# Side-chain replacements in a minibinder for a Massilia Vgr protein

A lone phenylalanine was the only aromatic residue in this target's binding site, a stretch of strands and loops rich in leucine, valine and alanine. The target was the Gp5/Type VI secretion system Vgr protein OB-fold domain-containing protein from Massilia, and its partner was a 69-residue minibinder.

Target sequence: MPKNMNQISQHDSAEPMRYVAATIKSVLGPTCEIDVGGVICVAEIATHILSVVKGQRVAVMDGGGEDGYLVIAAWPLHNKVADEPLSFDAATGTLRIQAARLNLAAVATIELHCGEARLRMTLDGKVHIEGIELLSAAIGSNKIEGASIDLN

Starting binder: GKDANLIDQTMVLTKELKDIDFTLVVDGKTYTVTIRKLDEDWVYLTSENSDGDAHAQRLPLIDPADVPN

Co-folded model of the target and the binder:
Amino acid sequence: MPKNMNQISQHDSAEPMRYVAATIKSVLGPTCEIDVGGVICVAEIATHILSVVKGQRVAVMDGGGEDGYLVIAAWPLHNKVADEPLSFDAATGTLRIQAARLNLAAVATIELHCGEARLRMTLDGKVHIEGIELLSAAIGSNKIEGASIDLN
Amino acid sequence: GKDANLIDQTMVLTKELKDIDFTLVVDGKTYTVTIRKLDEDWVYLTSENSDGDAHAQRLPLIDPADVPN
């Protein structure tokens, strides 16, 4: 049975599941836009699919009716992208960022912490640095300036 | 060799993570990155650069108590 957006109806689980080959056209997070034979559709990404890339060929299951499409498999990337600025190590749960510049100016609050160590920056211009031990060191000058400096 | 002047940072994605947006610049390309909490155990990361290349990735969150060292 051909998959067609115009055939959306009260399809039930009695209809057989169908696979459709598609190409990822955009990524929206847990959803994406796919190109199914020249028709742009929205699809959800199955939870076992950990990553998708724009232009990637995928297999999409048609859930029928108003359930929509589900990306259930992705073909391998044959032209692997080197030097990606973001990489994730699942074994350690870490995200690595490599970039010439990182801009966070659009956020209201930036908070970095690890246990008791904490760096917090807020939109009102406050910067708090807290920890069990703080070290500020420079090979050159290490300047502290303010209208007042309180050293307790 | 590689771009030795790059920022090289890591973060552990814990269940305390909040939604965050940022941009990166690498080799003259701007990457717009979003991280959005999907549920208590997962986030979605999306990245799109100024050339239109785009990537989405489903990333697990770990319990803060399980962060090594």

At the start, the binder's Leu13, Leu59 and Pro60 gathered around that phenylalanine, Phe88, while the binder's first, second and fifth strands formed backbone hydrogen bonds with the target. In each round, a script made one or two replacements in the parent sequence, meaning the best binder so far. All structures and changes in binding came from computation, not measurement.

Round 1. Val25→Glu changed a residue in the binder's second strand that lay against target Arg101 and shared backbone hydrogen bonds with it and Ala100. The variant was predicted to be better able to bind, and it became the parent sequence. Glutamate kept the same contacts, while binder His55 gained a hydrogen bond to target Ser51. A negative charge beside the arginine may have helped, although no salt bridge appeared.

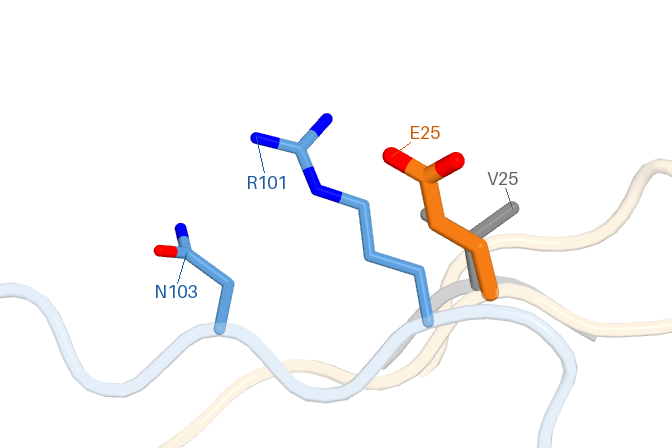
Val25→Glu beside target Arg101 and Asn103, with the old side chain in gray, the new one in orange and target residues in blue. Throughout, dashed lines are the polar contacts of just the one model drawn; the text counts only contacts that most of the models share.

Round 2. Leu24→Lys came with Leu59→Ile. Binder Leu24 had nestled among target Pro85, Leu86, Ile97, Ala99 and Leu102, while Leu59, in the fifth strand, met target Phe88. Predicted binding was far worse than the parent's, and the pair was dropped. The variant could not be placed reliably on the target. Burying a charge among nonpolar residues was the likeliest cause, though neither replacement was tested alone.

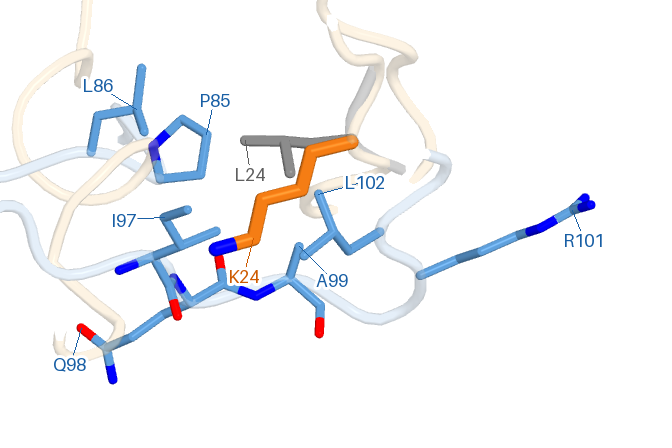
Leu24→Lys, laid onto the earlier design's pose, among target Pro85, Leu86, Ile97, Ala99 and Leu102.

Round 3. Lys18→Ser altered a binder loop residue with no lasting target contact, and Ile20→Val shortened a second-strand residue that grazed target Leu104. Computed affinity held steady, so the parent stayed. Serine just brushed target Ala108 and Thr109, and valine found no stable partner. Both positions seemed too peripheral to matter much.

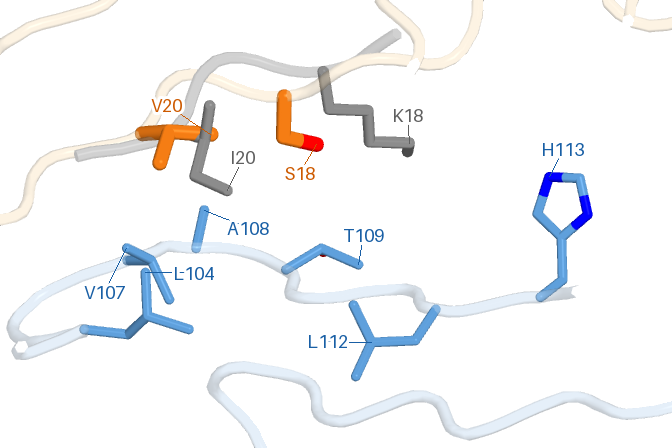
Ile20→Val and Lys18→Ser with target Leu104, Val107, Ala108 and Thr109.

Round 4. Val26→Tyr enlarged a second-strand residue that touched target Pro85 and Ala99. The variant was expected to bind better and was carried forward. Tyrosine kept target Pro85 and reached Asp83 and Gln98, although binder Leu24 lost touch with target Leu86 and Ile97. The longer side chain probably helped by covering surface beyond valine's reach.

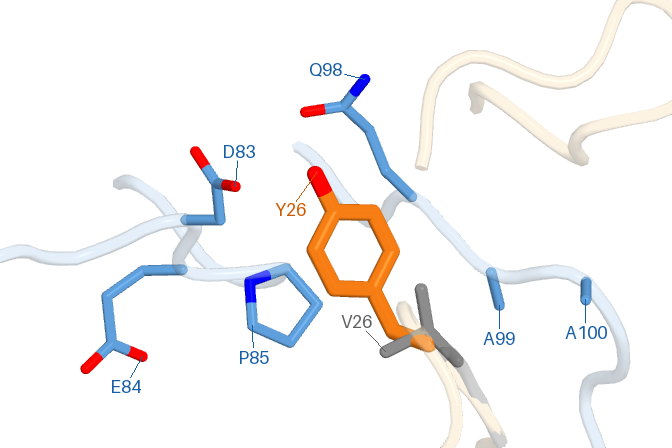
Val26→Tyr near target Asp83, Pro85, Gln98 and Ala99.

Round 5. Ile7→Met was paired with Phe22→Val. In the binder's first strand, Ile7 had bonded to the backbone of target Ala99 and leaned on Arg101. In the second, Phe22 had sat among target Leu86, Ile97, Leu102 and Leu104. Modelled binding was worse than the parent's, and neither replacement was kept. Methionine added target Leu102, but valine retained only Leu104, suggesting that the missing ring left a hydrophobic pocket underfilled.

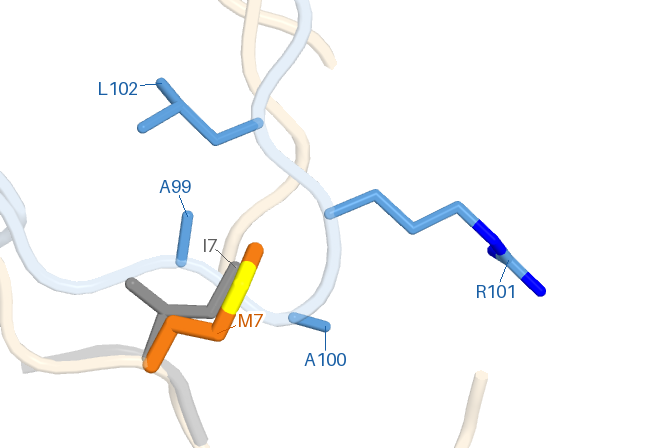
Ile7→Met alongside target Ala99, Arg101 and Leu102.

Round 6. Tyr44→Ile and Ala56→Val changed the binder's fourth and fifth strands. The tyrosine had covered target Gly29 and Pro30, while the alanine touched target Val27 and paired with the backbone of Val52. Predicted affinity went down, and the parent stood. Valine added target Gly29, but binder positions 44 and 38 both lost target Pro30. Uncovering that proline may have outweighed the gains, though the two effects could not be separated.

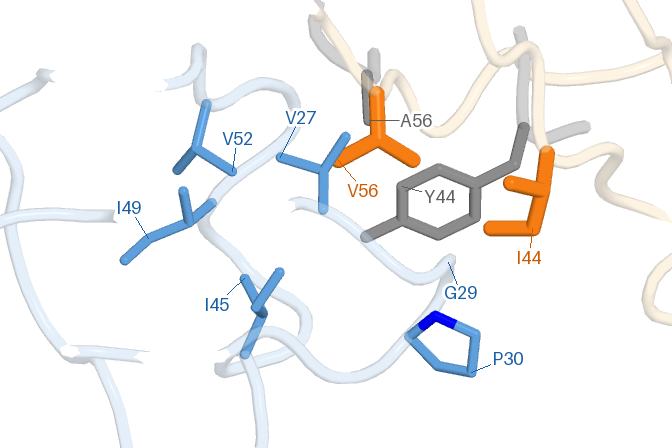
Ala56→Val and Tyr44→Ile with target Val27, Gly29, Pro30 and Val52.

Round 7. Thr10→Phe accompanied Arg58→Leu. The first-strand threonine had rested against target Arg96, and the fifth-strand arginine against target Thr47 and Leu50. The variant was predicted to be far less able to bind and was discarded. Phenylalanine added target Thr94, while leucine kept the backbone bond to target Leu50 but stopped packing against it. Losing arginine's reach or charge may have hurt, but these modest contact changes did not explain so large a fall.

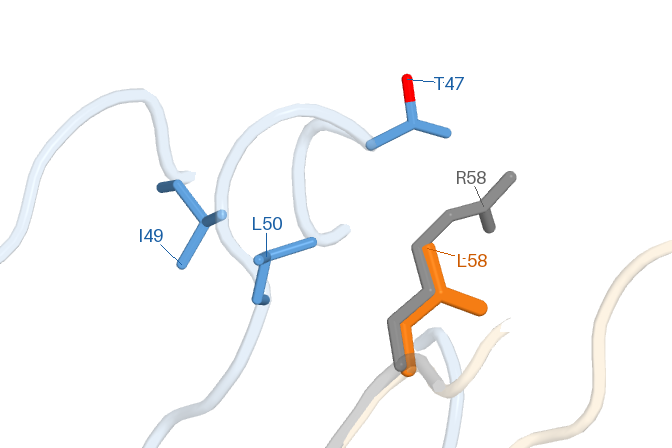
Arg58→Leu beside target Thr47, Ile49 and Leu50.

Round 8. Gln9→Leu changed a first-strand residue that met target Ile97 only through the backbone, and Tyr31→Phe changed a third-strand residue lying on target Pro85. Computed binding was on par with that of the parent, which was retained. Leucine added side-chain contact with target Ile97, to no evident benefit. Phenylalanine still met target Pro85, so that contact apparently needed no hydroxyl.

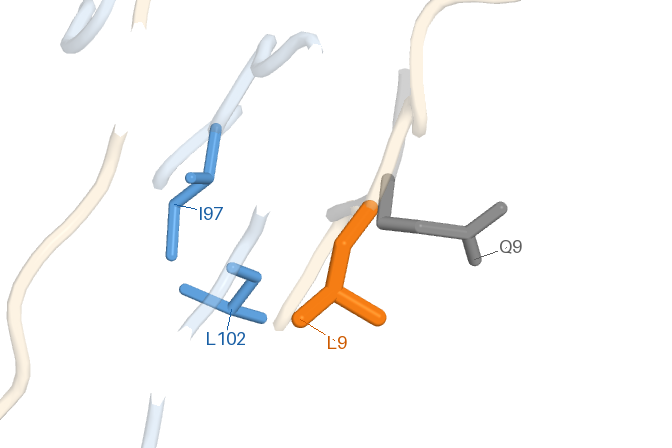
Gln9→Leu near target Ile97 and Leu102.

Round 9. Ile20→Val returned alone, at a binder position that now had no persistent target contact. Predicted affinity was essentially unchanged, and isoleucine stayed. Valine made no lasting contact either, so trimming a carbon presumably cost the interface nothing.

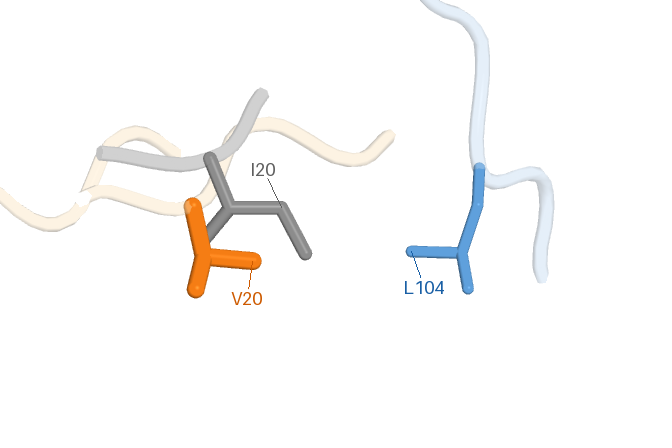
Ile20→Val with target Leu104.

Round 10. Leu6→Asp put a charge in a binder loop, where leucine had touched target Ala99 and Ala100. The variant was expected to bind about as well as the parent and was not adopted. Aspartate gave up that packing but formed a backbone hydrogen bond with target Ala99, which binder Asn5 now touched too. The losses and gains may have cancelled.

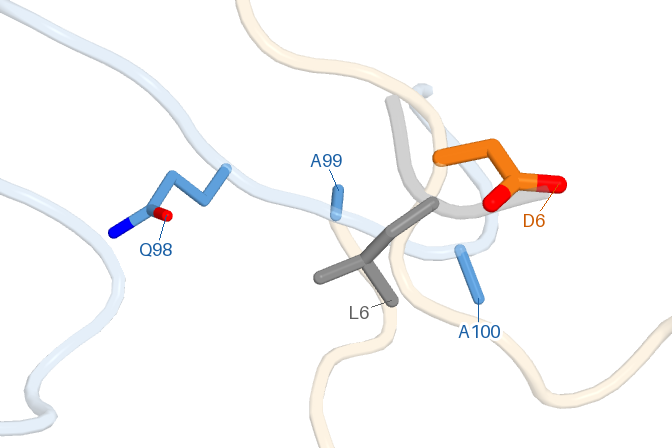
Leu6→Asp beside target Gln98, Ala99 and Ala100.

Round 11. Gln9→Phe came with Thr46→Val. The glutamine had offered only its backbone bond to target Ile97, and the fourth-strand threonine had skimmed target Leu28 and Gly29. Modelled binding was better than the parent's, and both replacements were carried forward. Phenylalanine reached into a hydrophobic patch of target Ile97, Leu102, Leu104, Ile110 and Leu112, while valine lightly touched target Val27, Leu28 and Gly29. Either added nonpolar surface could have been responsible.

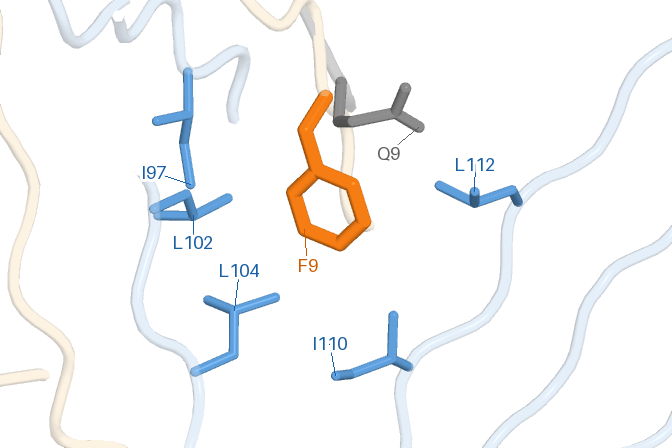
Gln9→Phe, with the old binder laid onto the new pose, among target Ile97, Leu102, Leu104, Ile110 and Leu112.

Round 12. Phe9→Leu removed the binder's new ring from that patch. Computed affinity held steady, and the parent kept phenylalanine. Leucine touched only target Ile97, while binder Ile7 picked up target Leu102. The ring's wider contacts therefore seemed dispensable, and binder Val46 may have contributed more to the previous gain than its faint contacts suggested.

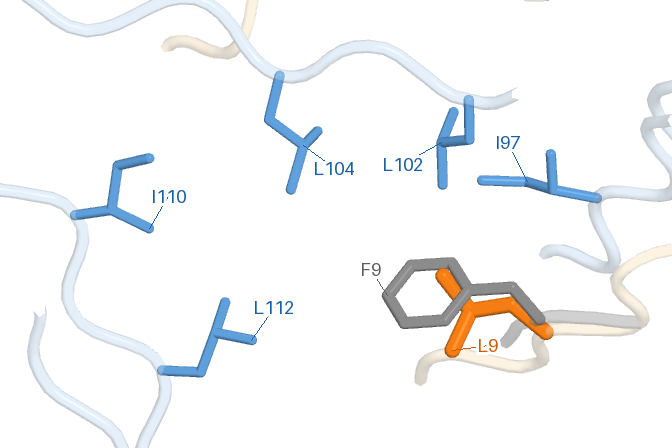
Phe9→Leu with target Ile97, Leu102, Leu104, Ile110 and Leu112.

Round 13. Phe22→Gln placed a polar side chain where the binder's ring had met target Leu86, Ile97, Leu102 and Leu104. The variant was predicted to be less able to bind and was set aside. Like valine in round 5, glutamine held on to target Leu104 alone. With no second replacement involved, this was more direct evidence that the pocket favored a large hydrophobic group.

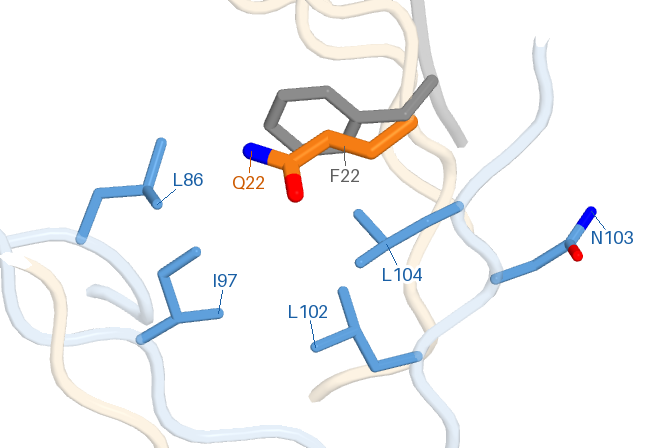
Phe22→Gln among target Leu86, Ile97, Leu102 and Leu104.

Round 14. Ile7→Trp was combined with Thr23→Ser. The isoleucine had touched target Arg101 and bonded to the backbone of Ala99, while the second-strand threonine paired with the backbone of target Asn103. Predicted binding matched the parent's, so nothing was carried over. Tryptophan lost the arginine contact, and serine added a hydrogen bond to target Asn103. The backbone pairing survived at both positions and perhaps mattered more than either side chain.

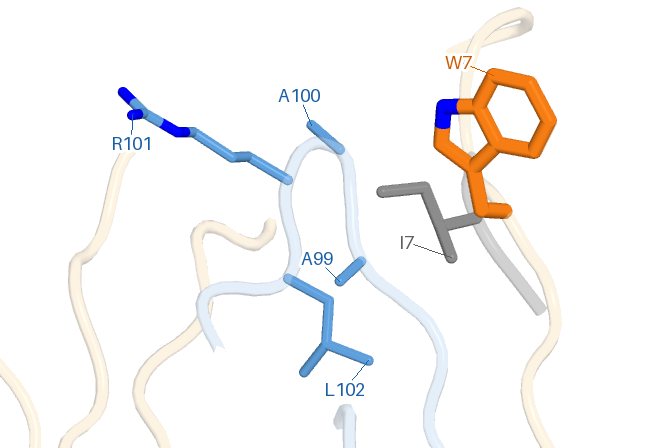
Ile7→Trp alongside target Ala99, Ala100 and Arg101.

Round 15. Pro60→Asn changed a fifth-strand residue that rested on target Phe88. Modelled affinity stayed level, and proline remained. Asparagine still met the ring, and it also touched target Ala90 and hydrogen-bonded to its backbone. Such a bond may gain little when it merely replaces one to water.

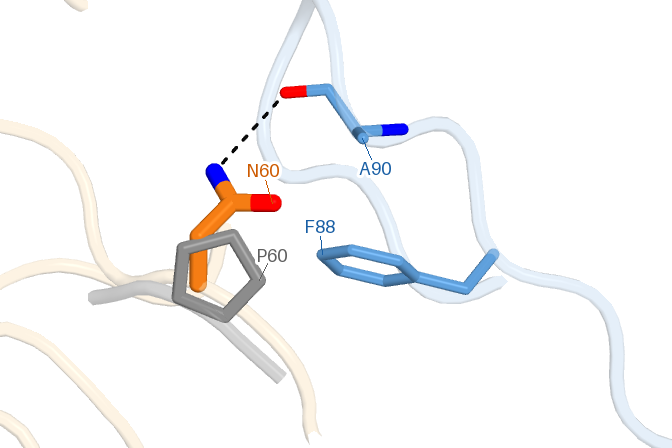
Pro60→Asn beside target Phe88 and Ala90.

Round 16. Tyr26→Arg replaced a binder ring that lay against target Asp83, Pro85 and Gln98 and hydrogen-bonded to the backbone of Asp83. The variant was expected to be just as able to bind, and tyrosine stayed. Arginine kept target Pro85, formed a salt bridge with Asp83 and bonded to the backbone of Gln98. Two long side chains with polar tips apparently served this spot equally well.

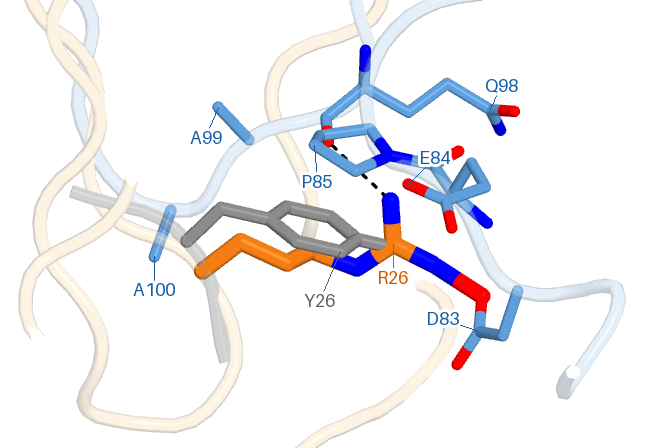
Tyr26→Arg near target Asp83, Pro85 and Gln98.

Round 17. Ala56→Tyr enlarged the small binder residue that touched target Val27 and paired with the backbone of Val52. Computed binding was on par with that of the parent, which stood. Tyrosine spread across target Val27, Gly29, Ile45 and Val52, while binder Ala54 shifted its packing from target Lys54 to Val27. There seemed to be room for a ring, but the contacts did not explain why it brought no gain.

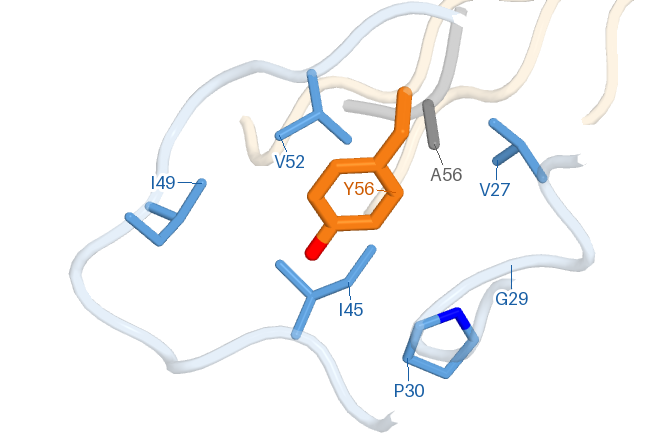
Ala56→Tyr with target Val27, Gly29, Ile45 and Val52.

Round 18. Phe9→Trp came with Arg58→Tyr. The phenylalanine had occupied the hydrophobic patch around target Ile97, and the arginine had lain along target Thr47 and Leu50. Predicted affinity went down, and the pair was dropped. Tryptophan lost target Ile110 and Leu112, while tyrosine kept arginine's contacts and added target Pro30 and a bond to the backbone of Ile45. Leucine at binder position 9 had shed those same partners harmlessly, so the loss of arginine's charge or a poor fit of the bulkier tryptophan seemed likelier causes.

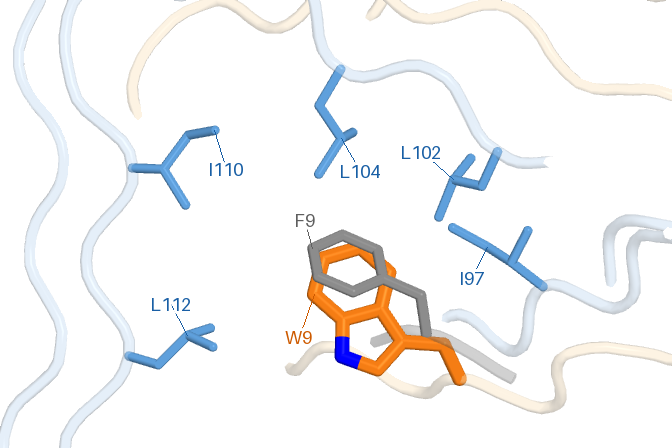
Phe9→Trp among target Ile97, Leu102, Leu104, Ile110 and Leu112.

The best design overall was the one from round 11, carrying Gln9→Phe, Val25→Glu, Val26→Tyr and Thr46→Val. It was predicted to bind far better than the start, with a confidently modelled interface.

Final binder: GKDANLIDFTMVLTKELKDIDFTLEYDGKTYTVTIRKLDEDWVYLVSENSDGDAHAQRLPLIDPADVPN

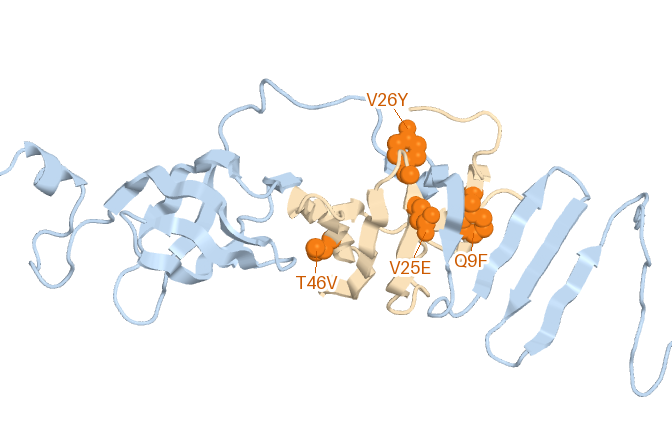
The whole final complex, with the target in pale blue, the binder in pale orange and side chains that differ from the start as orange spheres.

For this target, the predictions favored backbone pairing supported by hydrophobic packing. Binder positions 7, 9, 11, 13, 23 and 25 paired with the target between Gly93 and Asn103, and binder positions 54, 56 and 58 with target Lys54, Val52 and Leu50. Among binder side chains, the clearest preferences were a large hydrophobic group at 22, glutamate over valine at 25, and a long tyrosine or arginine at 26. Phenylalanine or leucine at 9 was favored in combination with valine at 46. Binder positions 6, 18, 20 and 60 tolerated the replacements tried, as did 56 with tyrosine, so extra contacts alone were a poor guide.

The predictions argued against a small or polar residue at binder position 22. Less certainly, because the evidence came from paired replacements, they favored keeping the binder's Leu24 nonpolar, its Tyr44 over target Pro30, and its Arg58 beside target Thr47 and Leu50.